Substitutions in a minibinder against a Salmonella enterica HK97 gp10 family phage protein

Sequence of the target, an HK97 gp10 family phage protein: MGFADKIHQFSVDVPEQLSGTSKKIAIDLFSGVIRDTPVDTGRLRGNWQCTRGEPASGELDVTDKSGQETINKMAQTVDSAKGDFVAYLTNNLAYAAVAEFGLWKDKDGKPANGPKTTHGYSIQAPSGMVGLNVSRINIYIKQAIAEMKRP

Sequence of the starting binder: MELYEIILAIYFPGKKKGILLRWPVPSKEKAKEIIEALNELAKNGIDLEFKLRPIDEDGTLPISLAVVSPDEDTDEIIKRLPIKINRKKKEEEE

Backbone model:
């Protein structure tokens, strides 16, 4: 039994279910990105900003080691949407791209392989965090559909 | 560095509505890995479409992931996005 068969079960009251389903997918996807973000001080993880309409600009002077406050704020922003929406999850720290793309370098300019790095990535996120969570989208869709079908 | 964006639409079963995702990737090679995974989803019956687009290289690149729950077709949404499609120069344009 394939993944597609489980998605096919989705039906009836489509407009209301689609709105809630989209919000749940966004919240779970964005939560995954936040949780998978490497933590030291929690600055990188805490600098995820969720906005509607346009990506956030600027950096935050905050830390959030667990990511829970960041996730809670993100969820509130997504939940506040009425009907159709655009939600952005943005990190404006310069090293966010370095972490996501595996661009840390050693002193010789080669991909870093130190105590906390592996081939240019953090050992906490050896495949980054954004692309990795997008690759899991089938899991987030499946979970959101299951939530919307509860009696 | 040469940056690319994947734009991915995933449709709810039997509907024109779904979600739109867009996020940057650092190279064509990385994009190919992601596209391979997306093709597996499509092969298993997930109703999706995707495009790969080069991104302008000016300034510091923020990492931004968008989720769109559109009221309209994916192509209409793409027209409004602040993305330049970097087309190769063609003889007729000069």
């Amino acid at each position: 039994m394939g993944f597609a068969d489980k998605i096919h079960q989705f039906s009836v009251d489509v407009p209301e279910q689609l709105s809630g389903t989209s919000k749940k997918i966004a919240i779970d996807l964005f939560s995954g990105v936040i949780r998978d973000t490497p933590v030291d001080t929690g600055r990188l993880r805490g600098n995820w900003q969720c906005t509607r309409g346009e990506p956030a600009s600027g950096e935050l002077d905050v830390t959030d080691k667990s990511g829970q406050e960041t996730i809670n704020k993100m969820a509130q922003t997504v939940d506040s949407a009425k009907g159709d929406f655009v939600a952005y999850l943005t990190n404006n720290l310069a090293y966010a791209a370095v972490a996501e793309f595996g661009l840390w370098k050693d002193k010789d300019g080669k991909p870093a392989n130190g105590p906390k790095t592996t081939h240019g990535y953090s050992i906490q996120a050896p495949s980054g965090m954004v692309g990795l969570n997008v690759s899991r989208i089938n899991i987030y869709i499946k979970q959101a559909i299951a939530e919307m079908k509860r009696p | 560095m040469e940056l690319y964006e994947i734009i991915l639409a995933i449709y709810f079963p039997g509907k024109k509505k779904g979600i739109l995702l867009r996020w940057p990737v650092p190279s064509k090679e990385k994009a190919k890995e992601i596209i391979e995974a997306l093709n597996e989803l499509a092969k298993n019956g997930i109703d999706l479409e995707f495009k790969l687009r080069p991104i302008d290289e000016d300034g510091t690149l923020p990492i931004s992931l968008a989720v769109v729950s559109p009221d309209e077709d994916t192509d209409e949404i793409i027209k409004r996005l602040p993305i330049k499609i970097n087309r190769k120069k063609k003889e007729e344009e000069e």

All structures and outcomes here were computed rather than measured, so every statement about binding is a prediction based on a modelled interface.

The first trial introduced F12S and L21S into the starting binder, and the model rated the result far less likely to bind. Loop residue F12 had rested against the target's L18 and T21, and strand residue L21 against its L29 and I137. The variant had no reliable pose. Serine is small and polar, so the pair probably left a largely nonpolar surface uncovered, although their shares of the loss could not be separated.

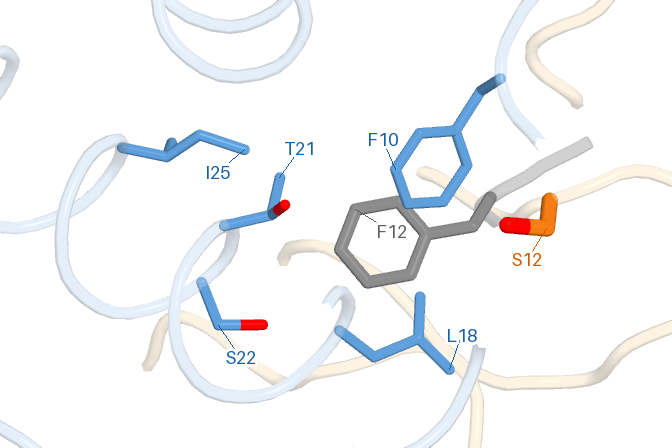
F12S on the earlier pose near target L18, T21 and I25, with the old side chain gray, the new one orange and target residues blue, as in all close-ups. The close-ups each come from a single predicted structure, whose polar contacts are dashed; the text goes by what most predictions agree on, which may be fewer bonds.

With L41Y, I63E and S69H, the second trial was also far less likely to bind by the model. The binder's I63 and S69 belonged to its fourth strand, which paired through backbone hydrogen bonds with the target strand running from F85 to N91. I63 had nestled among target W48, A96, A97, E100, F101 and V130, while S69 hydrogen-bonded to target S22 and helix residue L41 touched target N138. No dependable complex emerged. Burying a carboxylate beside E100 was a plausible cause, though the bulkier tyrosine and histidine may have contributed.

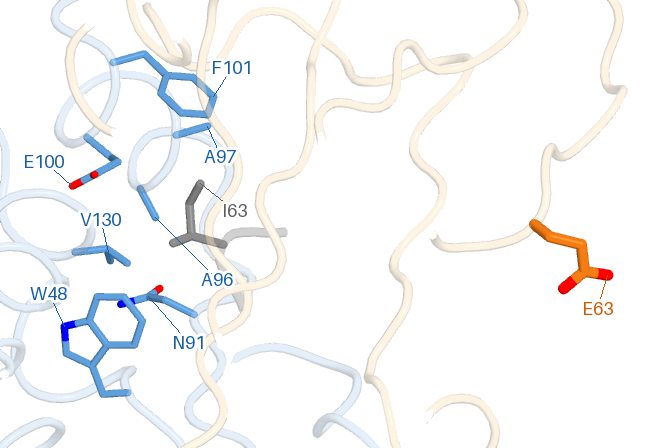
I63E on the earlier pose, among target W48, A96, A97, E100, F101 and V130.

The third trial combined L21I, L41K and V68P, which lowered the predicted likelihood of binding. On the target, residue 21 exchanged L29 and I137 for V134, and residue 41 moved from N138 to S135. V68, in the pairing strand, had lain against target V86, which proline only grazed. Proline lacks a backbone amide hydrogen and fits poorly within strands, so it may have disturbed this one.

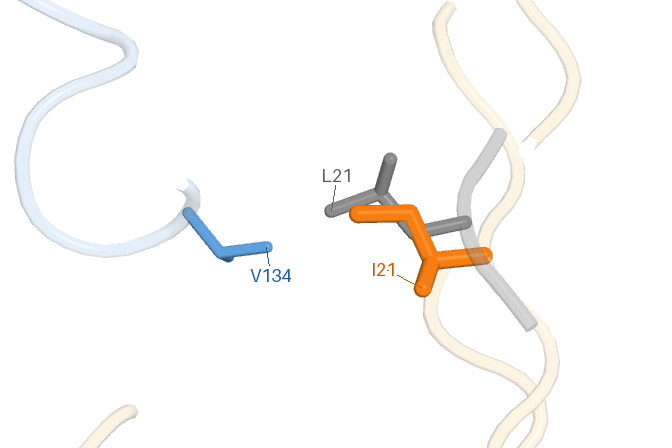
L21I beside target V134, with the old binder laid onto the new pose.

K17S and V25T, in the fourth trial, left the binder less likely to bind according to the model. Loop residue K17 had lain against target L18, whereas serine made no stable contact. Strand residue 25 brushed target F101 both before and after. The pose shifted, with binder F12 sliding from target L18 and T21 to S22 and I25, and binder I10 leaving target I141. The long lysine side chain may have helped to seat the loop.

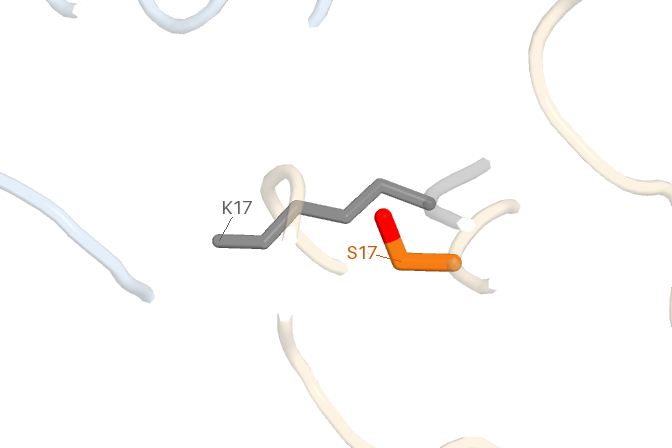
K17S, with the old binder laid onto the new pose and no target residue near enough to draw.

The fifth trial tested L65R and S69W, and predicted binding became far less likely. L65 had pointed from the pairing strand into the target's L29, F30 and V130, with its backbone bonded to target L89. The model could not place the variant with confidence. Arginine would have brought a charge into a hydrophobic pocket, and tryptophan may have been too large for the space serine had occupied by target S22 and F85.

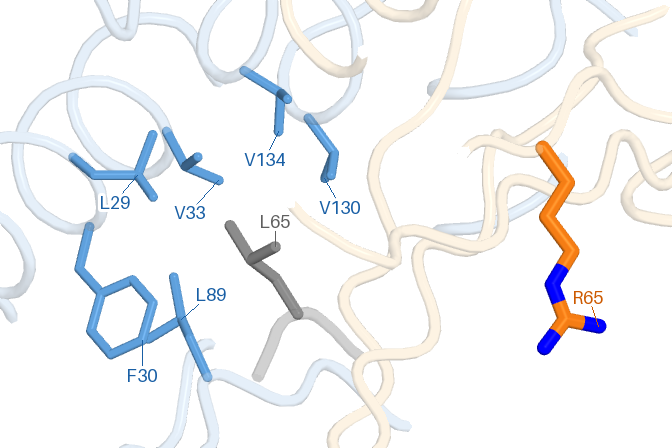
L65R on the earlier pose, facing target L29, F30, V33, V130 and V134.

For L8F and K17R, the sixth trial, the model returned a lower likelihood of binding. The new contacts looked attractive: phenylalanine on the first strand settled against target V134, which leucine had only skimmed, and arginine traded target L18 for a hydrogen bond to S22 and a salt bridge to D84. However, binder F12 again left target L18 and T21, and binder I10 lost target I141. The local gains may have come at the expense of neighboring packing.

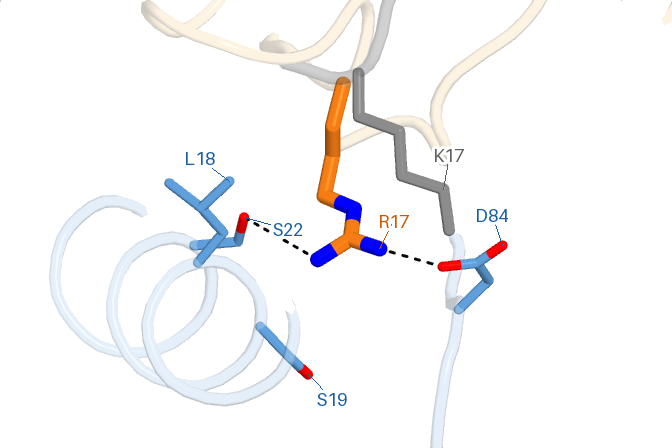
K17R near target L18, S22 and D84, with the old binder laid onto the new pose.

The seventh trial, P13G with K30Q, was judged less likely to bind by the model. Neither original residue had held a steady contact. The loop glycine came lightly against target I7, H8 and S11, and the helix glutamine against target F101 and Y121. Meanwhile binder S69 switched its hydrogen bond from target S22 to D84, and binder F12 lost target T21. Glycine may have loosened the loop, but the contacts offered no clear explanation.

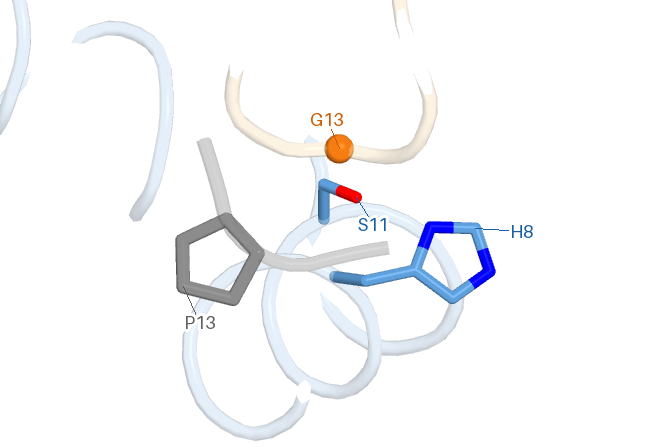
P13G near target H8 and S11, with the old binder laid onto the new pose.

In the eighth trial, L21V and W23Y reduced the modelled chance of binding. Both lay on the binder's second strand. Valine lost leucine's hold on target L29 and I137 and scarcely reached V134. Tyrosine kept target V130, gave up V134, and formed hydrogen bonds to E100 and the backbone of G131. These polar gains apparently did not repay the hydrophobic packing lost with the smaller side chains.

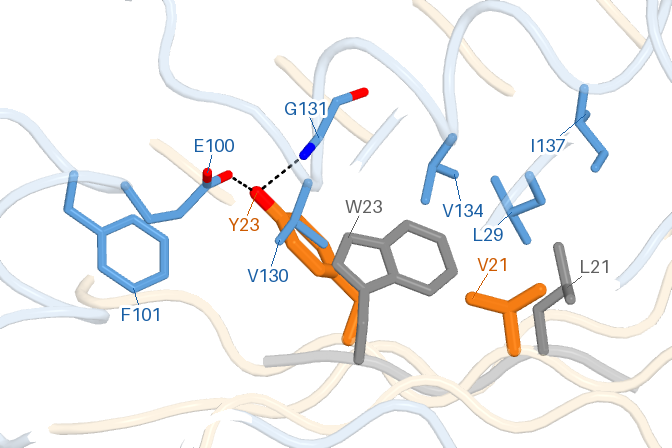
W23Y and L21V among target L29, E100, V130, G131, V134 and I137.

The ninth trial brought together P13D, K17P and A66K, and this variant too was predicted less likely to bind. Residue 13 remained without a stable partner, and proline at 17 lost target L18. On the pairing strand, lysine kept alanine's contact with target Y88 and added V86. Binder I10, F12 and I19 lost target I141, T21 and S22 respectively, which suggested that moving the proline had reshaped the loop, although a cost from the lysine could not be excluded.

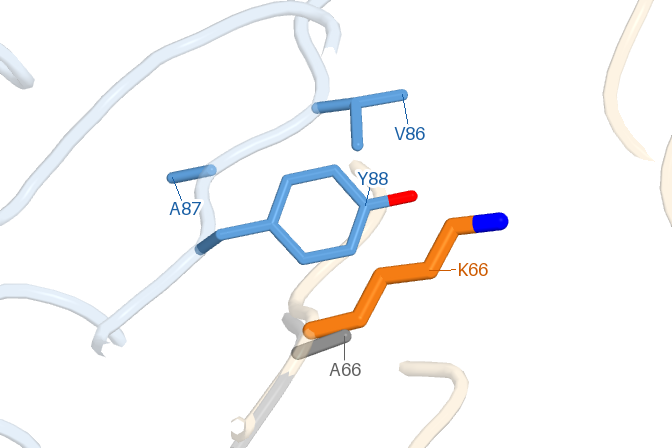
A66K beside target V86, A87 and Y88.

The tenth trial paired S69V with D71N, giving a design that was more likely to bind by the model. Valine gave up serine's hydrogen bond to target S22 but packed against that residue and F85, keeping the backbone bond to F85. In the following loop, D71 had held a negative charge close to target D84; asparagine removed it and still hydrogen-bonded to D84. Relief of repulsion and valine's preference for strands were both plausible reasons. This design became the incumbent, and both substitutions were carried forward.

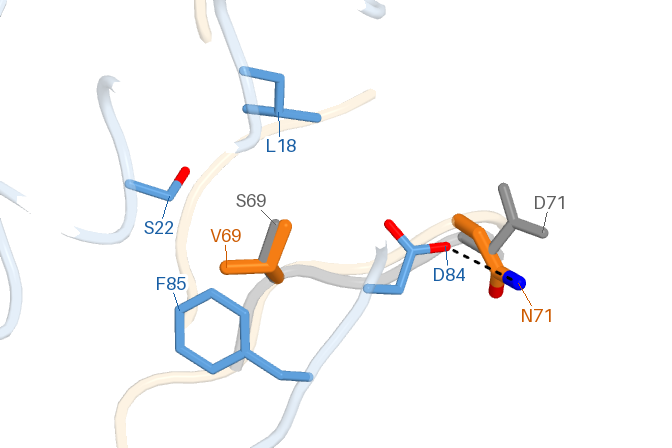
S69V and D71N near target S22, D84 and F85.

F12L, I19E and L48E made up the eleventh trial, which the model found far less likely to bind than the incumbent. Binder F12 had contacted target L18, and I19, on the second strand, target I25. L48, on the third strand, had no steady target contact. The variant yielded no trustworthy pose. Glutamate at 19 would have faced a nonpolar residue, glutamate at 48 may have unsettled the binder's own fold, and leucine offered less surface than phenylalanine.

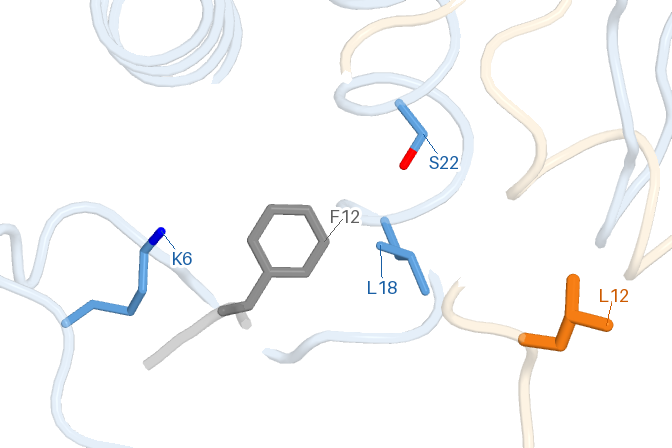
F12L on the earlier pose, near target K6, L18 and S22.

In the twelfth trial, P26A, L65K and A66G sharply cut the predicted likelihood of binding. Loop residue P26 had touched target F101, L65 had filled the pocket of target L29, F30, V130 and V134, and A66 had met target Y88. No convincing placement was found. Like arginine earlier, lysine at 65 would have buried a charge, though neither was tested alone, and the adjacent glycine probably weakened the pairing strand.

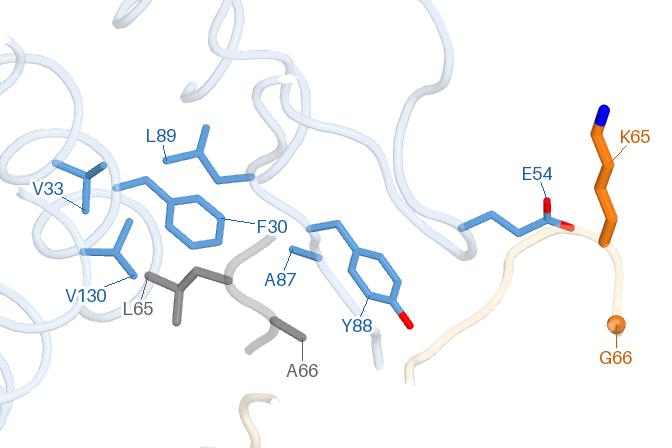
L65K and A66G on the earlier pose, near target F30, V33, Y88, L89 and V130.

The thirteenth trial changed the binder's first helix with L38N and E40D, and the modelled likelihood of binding rose. L38 had made no lasting target contact, whereas asparagine hydrogen-bonded to the backbone of target V134, S135 and N138 and lay against N138. Residue 40 stayed clear of the target. Binder F12, P13 and K15 also gained target F10, I7 and S11 respectively. An amide suits exposed backbone groups, making N38 the likelier contributor, although it was not isolated. Both substitutions passed into the new incumbent.

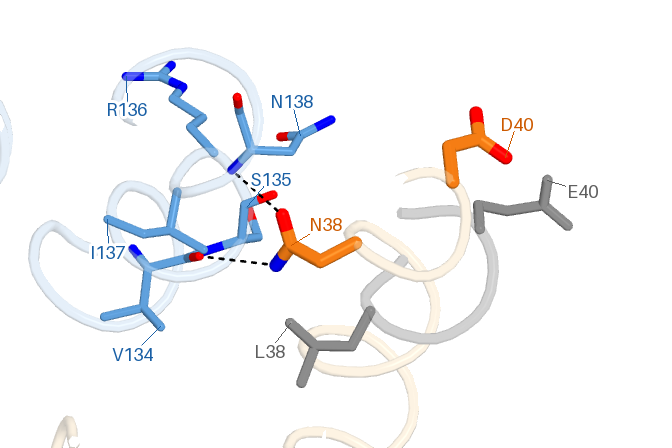
L38N and E40D beside target V134, S135 and N138, with the old binder laid onto the new pose.

With L8I and N44K, the fourteenth trial produced a variant far less likely to bind in the model's estimate. Residue 8 only brushed target V134 in either form. Helix residue N44 had packed against target F3 and I7, but lysine left both and made only a glancing contact with N138. Binder M1 and L3 also lost target F101. A long, charged side chain may have been a poor match for the nonpolar face of the target's N-terminal helix.

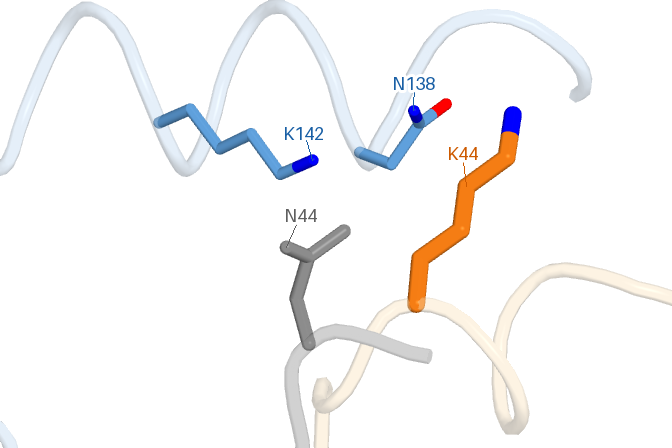
N44K near target N138 and K142, with the old binder laid onto the new pose.

The fifteenth trial comprised A37I, L41V and V67T, and the predicted chance of binding fell steeply. On the helix, isoleucine retained alanine's contact with target S135, but valine no longer reached N138, and binder N38 lost its hydrogen bonds to target V134 and S135. On the pairing strand, threonine kept target A26 and the backbone bond to A87 but lost F30. Beta-branched residues may have distorted the helix, while threonine put a hydroxyl in a hydrophobic site.

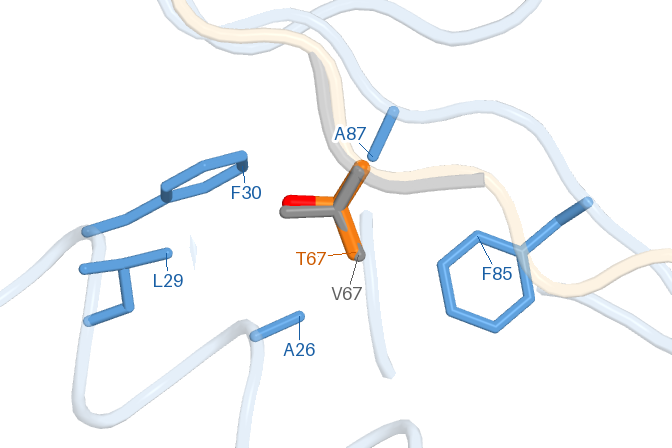
V67T among target A26, L29, F30, F85 and A87.

P24F, V67L and V68E, in the sixteenth trial, made the design more likely to bind by the model. Phenylalanine on the second strand kept proline's contact with target F101, now with an aromatic ring and a backbone better suited to a strand. Leucine at 67 retained target A26 and the bond to A87, exchanging F30 for I25 and F85. Since threonine had also lost F30, nonpolar bulk perhaps mattered more here than that particular contact. Glutamate at 68 still lay against target V86, and binder F12 gained target I145. No single substitution could be credited, and all three entered the incumbent.

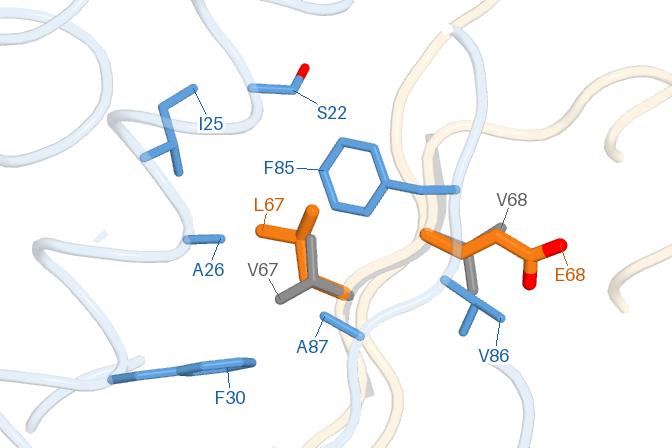
V67L and V68E near target I25, A26, F30, F85 and V86.

The seventeenth trial applied T60N, L61A and A66K, and the model considered binding less likely. In the loop before the pairing strand, asparagine came faintly against target A94, where threonine had had no steady partner, and residue 61 remained at the fringe of target A97. Lysine at 66 again added target V86 to Y88, while binder K15 lost a hydrogen bond to the backbone of target V14. These small changes did not explain the decline, although A66K had now appeared in two unfavorable variants.

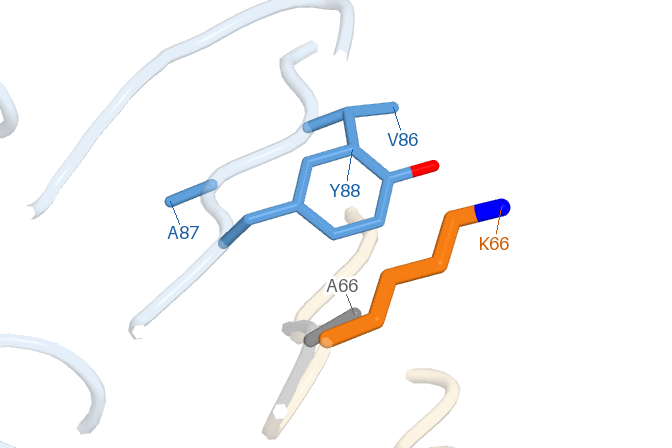
A66K alongside target V86, A87 and Y88.

In the eighteenth trial, L8I, W23F and E72D left the predicted likelihood of binding essentially unchanged. Isoleucine at 8 just reached target V134, phenylalanine preserved tryptophan's packing on target V130 and V134, and loop residue 72 stayed away from the target. A wholly nonpolar ring thus seemed sufficient at 23. The tolerance of L8I here also pointed to N44K as the likelier cause of the fourteenth trial's loss. The incumbent was retained.

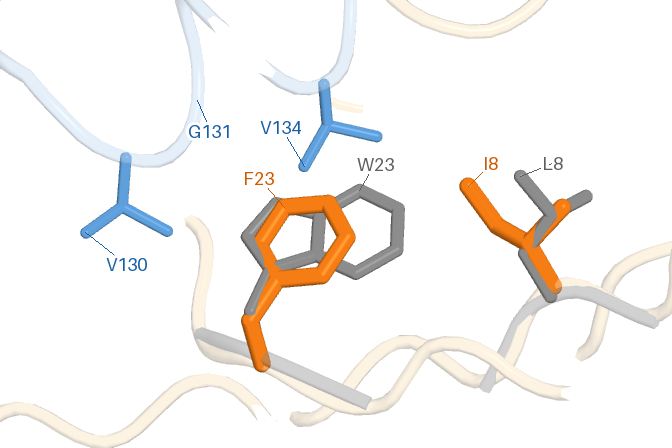
W23F and L8I near target V130, G131 and V134.

The best design overall was therefore that of the sixteenth trial, carrying P24F, L38N, E40D, V67L, V68E, S69V and D71N. It had a confidently modelled interface and was predicted far more likely to bind than the starting binder.

Its sequence was: MELYEIILAIYFPGKKKGILLRWFVPSKEKAKEIIEANNDLAKNGIDLEFKLRPIDEDGTLPISLALEVPNEDTDEIIKRLPIKINRKKKEEEE

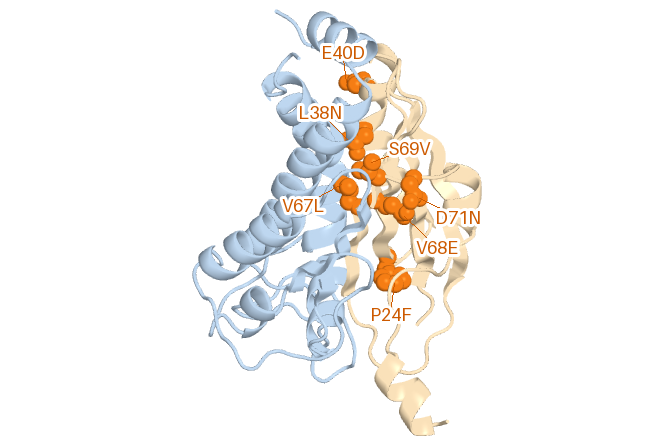
The final complex, with the target pale blue, the binder pale orange and the side chains that differ from the start as orange spheres.

Taken together, and allowing that every substitution was tested in combination, the predictions favored a binder that paired a strand with the target's F85 to N91 and anchored it with hydrophobic side chains. Binder I63 sat by target W48 and F101, L65 by L29 and F30, L67 by I25 and A26, and V69 by F85, with a neutral amide at 71 facing target D84. Around this strand, the favored binder residues were F12 against target F10, L18 and I141, L21 against I137, a nonpolar aromatic ring at 23 against V130 and V134, and F24 against F101. From the helix, N38 bonded to the target backbone near S135, L41 reached target N138, and N44 met target F3.

The predictions argued against charges at binder positions 19, 44, 63 and 65, smaller or polar residues at 12 and 21, a hydroxyl at 67, bulky rings at 69, and proline or glycine within the pairing strand. Added hydrogen bonds and salt bridges tended not to help when existing hydrophobic packing was lost along the way.